Interface edits in a minibinder against a DUF3788 domain-containing protein

The starting design was a 63-residue minibinder whose second helix lay across the strands of its target, a DUF3788 domain-containing protein from Anaerotignum. All structures and binding outcomes here were predictions, unsupported by experimental measurement.

Target sequence: MDWRAAFSREHQPQPAEMAAFINSPHWQTLRSYIEETFHIQPQYDYSTCSMQEGWSIRYRKGVRAICSMYPMEGYFMCMVSIGHKELAEAEELMKDCSEYIQHLFEKTDLFNGGKLLLAKVQDEEVLEDVKKLIELRCRGKKKKA

Starting binder sequence: NKKKRREIKRLLRDIEKKAKKNKGGSEELLLVLDALEFEMEGDELDDEKAIKDLKKLYDKIER

In silico complex, binder last:
């Protein structure tokens, strides 16, 4: 079933409908991790700029963009924000990540002093690495509100 | 500051239009643009640096 045809801009999917289309346990696992660990709820967004036009979800902690998750068939894409203040810690974190995530980090150009990492989440190894990146982003550097 | 944010939004649209005309690797770029728009809602964007980086990105697509 085509994602756009099933859920047009005027028909936002329910969480279960989204999970059923994606048909990957990693989608719900990552959602649960983010929502339970950091006490945040997703914002639903209709994206025309994605590799697959249609509904996606975004997570924000306060005013800080954390990540965006884009449904695909059998997997999903996760864009994780790494800011200028997190970059050095992200470089150290690469030692604990898969070769896929290390290569992604190396090939991603700097933007605004940080990196926007577009990860394809197809397996548990990448899922765990993405959790590490999201944790880093959610903690941020020591900051006053 | 509002003027710089408007310029960033215009650059994002210009990049998007150019990327859609130039198929190939533009799909990942569109997700990057989506993420940048999301970042603009926060307070960590250095507007001047972002404008410079977006202009560089625009020029890279010209091929």
């Amino acid at each position: 079933m085509d994602w756009r045809a099933a859920f047009s801009r005027e028909h936002q999917p329910q969480p279960a409908e989204m999970a059923a289309f994606i048909n990957s346990p990693h989608w719900q696992t990552l959602r649960s991790y983010i929502e339970e660990t950091f006490h945040i709820q997703p914002q639903y967004d209709y994206s025309t700029c994605s590799m697959q036009e249609g509904w996606s979800i975004r997570y924000r902690k306060g005013v800080r963009a954390i990540c965006s998750m884009y449904p695909m068939e059998g997997y999903f894409m996760c864009m994780v924000s790494i800011g200028h203040k997190e970059l050095a810690e992200a470089e150290e974190l690469m030692k604990d990540c898969s070769e896929y995530i290390q290569h992604l980090f190396e090939k991603t150009d700097l933007f605004n002093g940080g990196k926007l990492l577009l990860a394809k989440v197809q397996d548990e190894e990448v899922l765990e690495d993405v959790k590490k990146l999201i944790e880093l982003r959610c903690r941020g550097k020591k900051k006053k509100a | 500051n509002k003027k710089k944010r408007r310029e960033i939004k215009r650059l994002l649209r210009d990049i998007e239009k150019k990327a859609k005309k130039n198929k190939g690797g533009s799909e990942e770029l569109l997700l990057v643009l989506d993420a940048l728009e999301f970042e603009m809602e926060g307070d960590e964007l250095d507007d001047e640096k972002a404008i410079k980086d977006l202009k560089k990105l625009y020029d890279k697509i010209e091929r």

Along helix 2, binder L31, V32, A35 and L36 covered a largely hydrophobic patch that included target Y70, M79, F111, L116 and L118. Binder F38 rested against target R58, Y59, R60 and A65, while binder D34, E39, E41 and E44 formed salt bridges with target arginines. Helix 3 met the target loop carrying F111 and N112. Each candidate was made from and compared with the reference, the best design up to that point.

The first candidate, E28Y, left predicted binding essentially unchanged. Both glutamate and tyrosine at this helix 2 position leaned on target L118, and the ring found no additional partner. The starting design remained the reference.

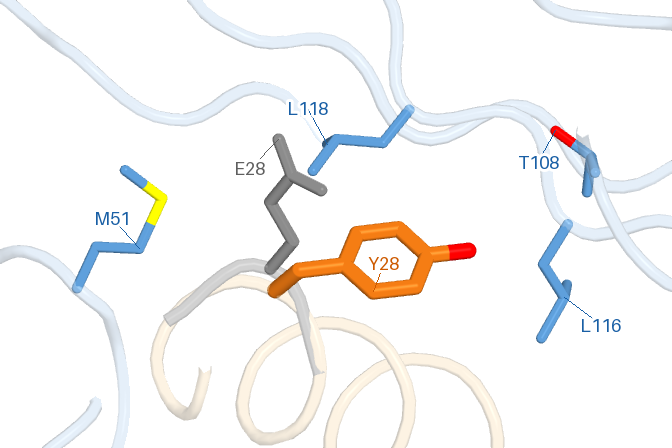
Binder edit E28Y near target M51, L116 and L118, with the old side chain in gray, the new one in orange and target residues in blue. Here and below, any dashes link polar atoms that lie close in one sampled model; the description keeps to bonds found in a majority of the models.

With F38V in helix 2, predicted binding was again about the same, and the edit was not kept. Valine reached only target R58, giving up the ring's contacts with target Y59, R60 and A65, and binder D34 lost its salt bridge to target R58. The contacts did not explain why these losses were tolerated.

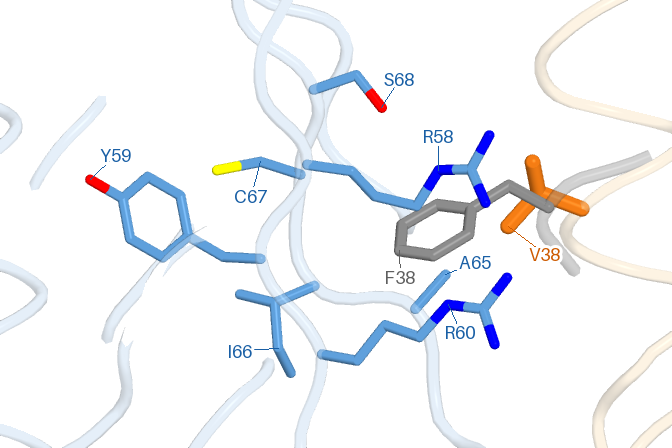
Binder edit F38V beside target R58, Y59, R60 and A65.

L31V, also in helix 2, made no appreciable difference to predicted binding. Valine retained leucine's contacts with target S50, Y70 and L118, and added contact with target M51 and a backbone hydrogen bond to target C49. A shorter branched side chain apparently sufficed here, but the reference kept leucine.

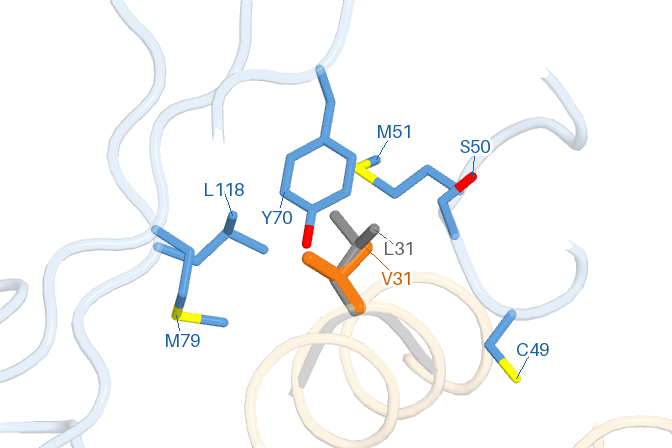
Binder edit L31V among target C49, S50, M51, Y70 and L118.

Predicted binding improved with L45M, in the loop between helices 2 and 3. Leucine and methionine both only grazed target N112, so direct contacts offered no explanation, although the more flexible side chain may have suited the loop. This candidate became the reference.

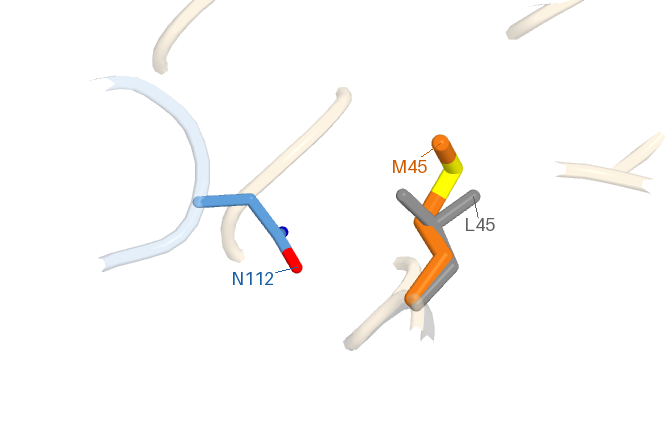
Binder edit L45M near target N112.

K52R in helix 3 left predicted binding effectively unchanged and was not carried forward. Neither lysine nor arginine made a lasting contact with the target, and the exchange preserved the positive charge.

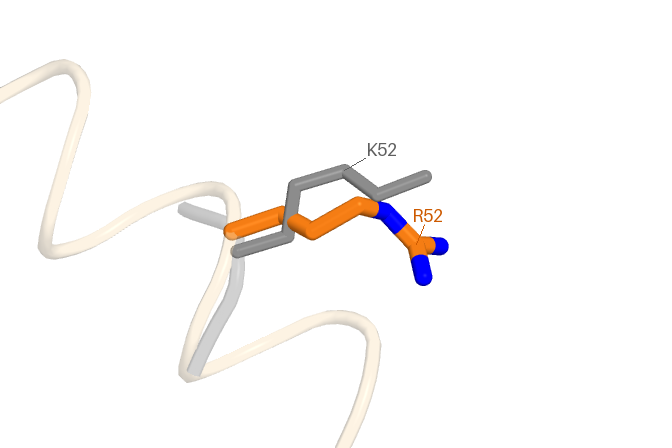
Binder edit K52R, with no target residue close enough to be drawn.

D53E, at the next position, improved predicted binding and joined L45M in the reference. Like aspartate, glutamate lay against target F111 and hydrogen-bonded to the backbone of target N112, while the salt bridge from binder K60 to target D109 disappeared. The extra methylene may have let the side chain reach the same partners more comfortably, but the contacts alone did not account for the gain.

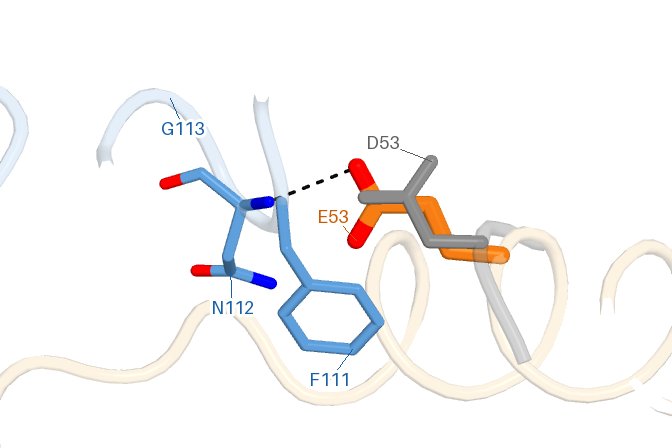
Binder edit D53E beside target F111, N112 and G113.

The next candidate combined E27M, L30F, A35N and F38W in helix 2, and predicted binding improved. Where glutamate had touched only target M51, binder M27 also reached target Q52 and M77, placing a nonpolar chain among methionines. Binder F30 extended leucine's contact with target C49 to target S50 and M51. Binder N35 kept alanine's contact with target M79, lost that with target L116, and hydrogen-bonded to target S68 and Y70, whose hydroxyls suit an amide. Binder W38 retained phenylalanine's partners and added target C67 and a backbone hydrogen bond with target R60.

Elsewhere, binder K20 gained a hydrogen bond to target S50, binder D34 lost its hydrogen bond to target Y70, and binder E39 lost its salt bridge to target R137. Broader packing and new polar contacts plausibly outweighed the losses, though no single edit could be credited. All four entered the reference.

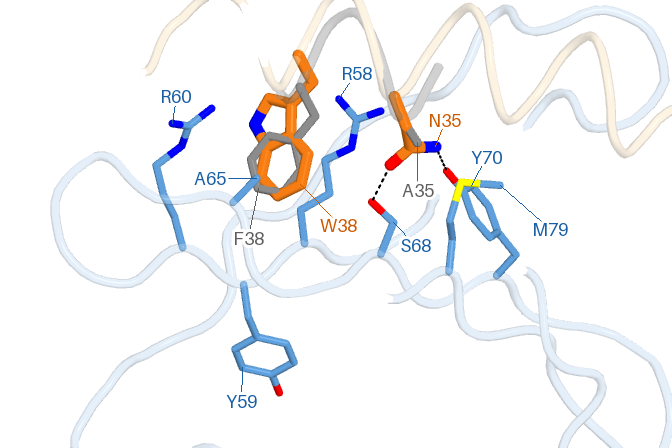
Binder edits F38W and A35N with target R58, Y59, R60, A65, S68, Y70 and M79.

L31A greatly reduced predicted binding and was discarded. Leucine had spanned target C49, Q52, Y70 and L118. Alanine touched target Y70, M79 and L118 but no longer reached the loop residues, and binder K20, M27 and F30 also lost contacts with that target loop, at S50 or M51. Given the earlier tolerance of valine, the site seemed to need more hydrophobic bulk than a methyl group, though not necessarily leucine.

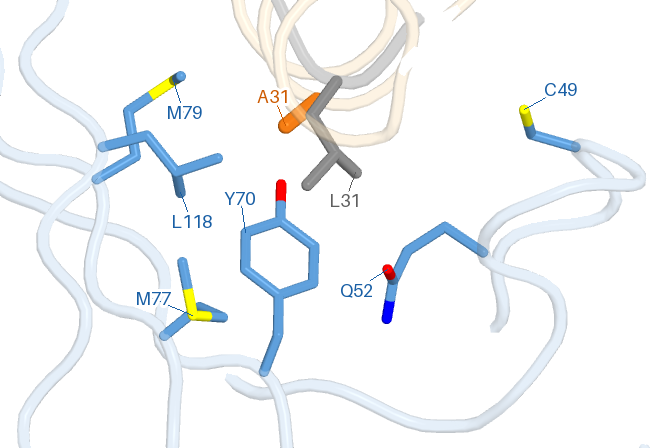
Binder edit L31A among target C49, Q52, Y70, M79 and L118.

Predicted binding was reduced by E44A, in the loop after helix 2. Glutamate had formed salt bridges with target R64 and R137, whereas alanine had no stable partner, and binder E41 also lost its bridge to target R60. Binder D43 paired with target R137 instead, apparently without making up the loss. The reference kept the glutamate, which seemed useful despite the like charge of nearby target E86.

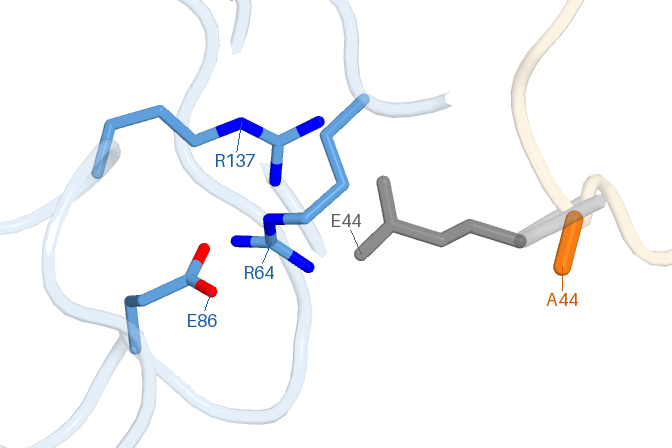
Binder edit E44A near target R64, E86 and R137.

After K20R in helix 1, predicted binding stayed about level. Arginine preserved lysine's hydrogen bond to target S50 and also rested against that residue, and binder E16 gained a hydrogen bond to the same serine. These additions brought no evident benefit, and lysine was retained.

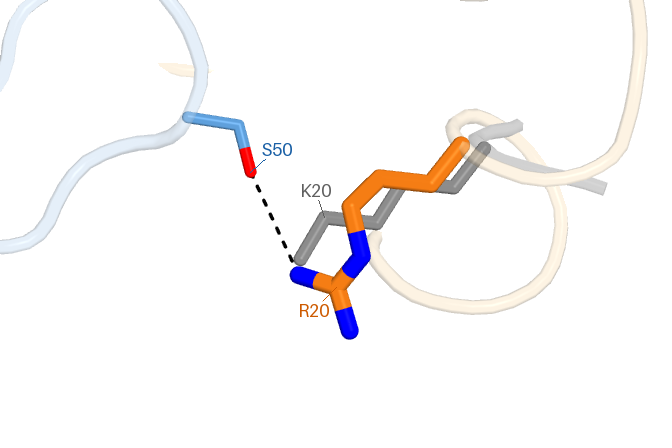
Binder edit K20R beside target S50.

E44G caused a large reduction in predicted binding and was not kept. As with alanine, the salt bridges to target R64 and R137 vanished and binder D43 paired with target R137. Binder W38 also lost its backbone hydrogen bond with target R60. Glycine may have loosened the loop as well as removing the charge, which would fit a larger penalty than that of alanine.

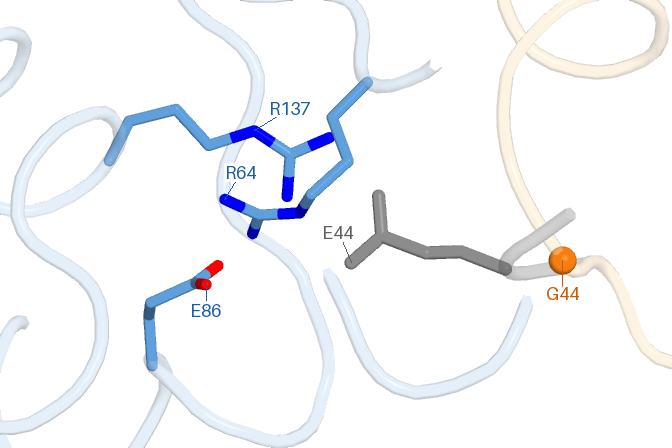
Binder edit E44G near target R64, E86 and R137.

G42D, in the same loop, reduced predicted binding. Glycine had only brushed target R60 and V63, whereas aspartate hydrogen-bonded to the backbone of target A65 and formed a salt bridge with target R137. However, binder W38 lost contact with target C67, and binder E44 no longer lay against target R64. Fitting a side chain here may have disturbed the neighbouring residues at a cost greater than the new bonds repaid. Glycine stayed in the reference.

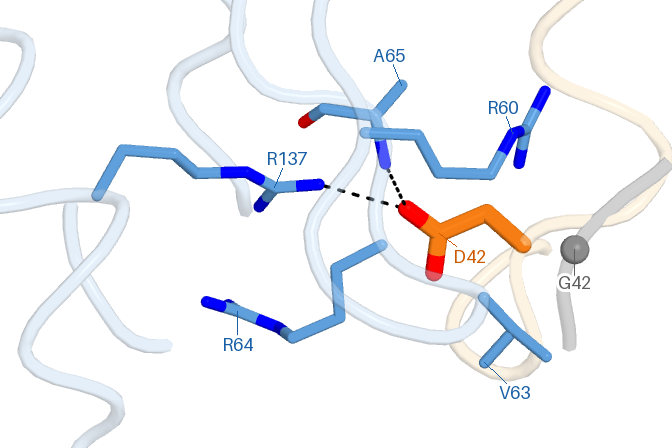
Binder edit G42D with target R60, V63, R64, A65 and R137.

The helix 2 edit E39M also reduced predicted binding and was dropped. Glutamate had touched target A65 and hydrogen-bonded to target S81, and methionine exchanged these for contact with target L116. Hydrophobic contact appeared to be a poor substitute for a good acceptor facing the serine hydroxyl.

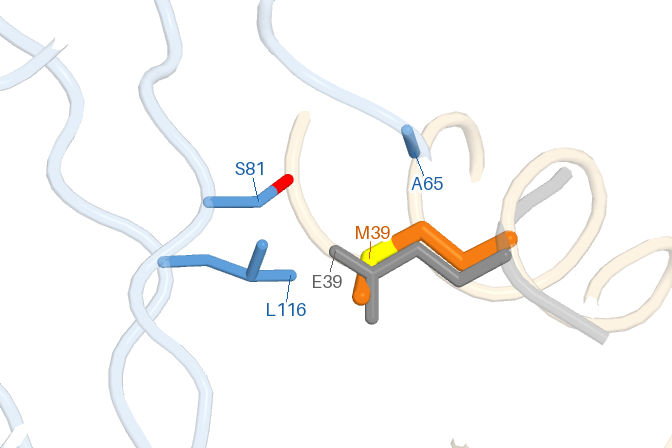
Binder edit E39M among target A65, S81 and L116.

Together, N35Q, W38Y, G42Y and A50K sharply reduced predicted binding. Binder Q35 kept asparagine's hydrogen bond to target S68 but bonded to target S81 in place of Y70. Binder Y38 hydrogen-bonded to target Q43, yet of the broad surface that tryptophan had covered it retained only target R58. Binder Y42 pressed against target R60 and V63, which glycine had merely skimmed, and in helix 3 binder K50 lost alanine's contact with target F111. The penalty could not be assigned to any one edit, and none was kept.

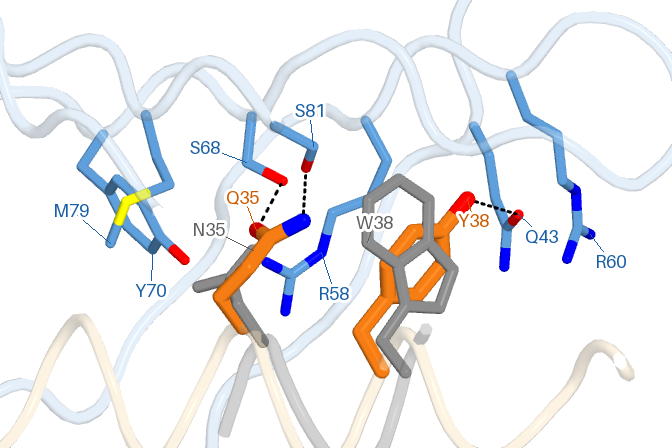
Binder edits W38Y and N35Q with target Q43, R58, R60, S68, Y70 and S81.

With G42I, predicted binding was reduced, and the reference stood. Unlike glycine, isoleucine settled against target R60 and A65. Farther away, binder E16 gained contacts with target S50, while binder M27 lost target M51 and binder L31 lost target C49. Since both an acidic and a hydrophobic replacement fared worse, the loop probably benefited from glycine's small size or backbone freedom.

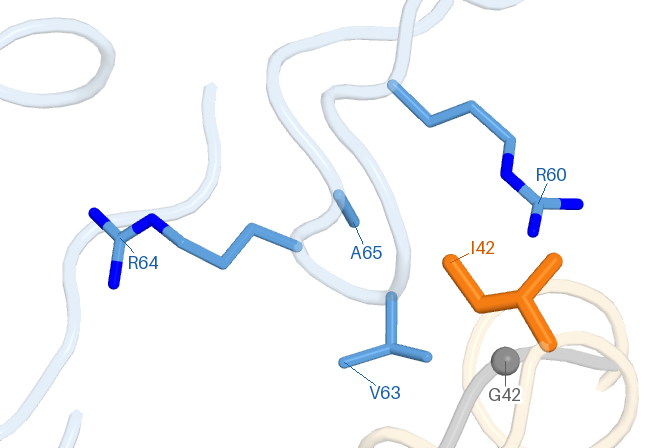
Binder edit G42I near target R60, V63, R64 and A65, with the old binder laid onto the new pose.

A candidate carrying L31V, E39Q, A50G and E53H showed greatly reduced predicted binding and was not adopted. Binder V31 touched target Y70, M79 and L118 but lacked leucine's reach to target C49 and Q52. Binder Q39 kept the hydrogen bond to target S81 while losing contact with target A65, and binder G50 scarcely met target F111, where alanine had rested. Binder H53 stayed against target F111 but hydrogen-bonded to the backbone of target L110 instead of N112. L31V alone had been neutral, but in an earlier reference, so the contributions could not be separated.

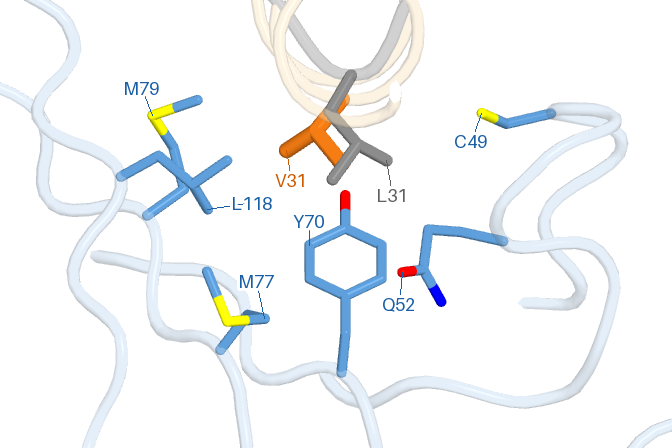
Binder edit L31V among target C49, Q52, Y70, M79 and L118.

The best design overall carried E27M, L30F, A35N, F38W, L45M and D53E. Its predicted binding was greatly improved over the start, and its interface was modelled with confidence.

Final binder sequence: NKKKRREIKRLLRDIEKKAKKNKGGSMELFLVLDNLEWEMEGDEMDDEKAIKELKKLYDKIER

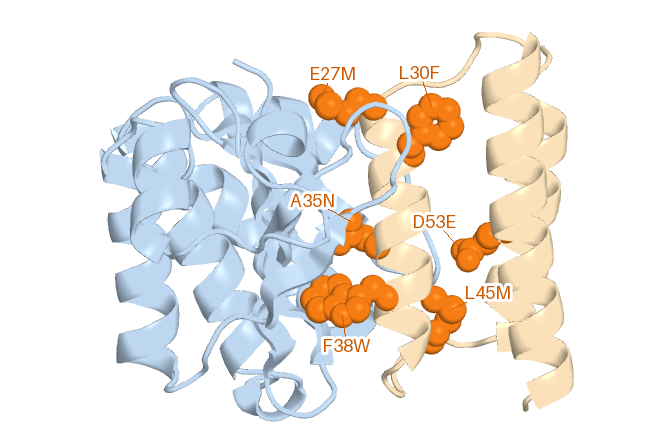
The whole final complex, with the target in pale blue, the binder in pale orange and side chains that differ from the start as orange spheres.

Against this target, the predictions favored a binder helix combining hydrophobic coverage with well-placed polar groups. Binder position 31 called for an aliphatic side chain larger than alanine against target Y70 and L118, and position 39 did better with glutamate facing target S81 than with methionine. Binder M27, F30, N35 and W38 were favored as a set, supplying nonpolar bulk near target M51, an amide between target S68 and Y70, and a broad ring over target R58 to R60. In helix 3, binder A50, E53 and L54 met target F111, with glutamate preferred to aspartate at position 53.

In the binder's connecting loop, the predictions favored glycine at 42, an acidic side chain at 44 to pair with target R64 and R137, and, for unclear reasons, methionine at 45. They argued against cutting binder position 31 down to alanine, removing the carboxylate at 44, making 39 nonpolar, or adding a side chain at 42, even one that made new contacts.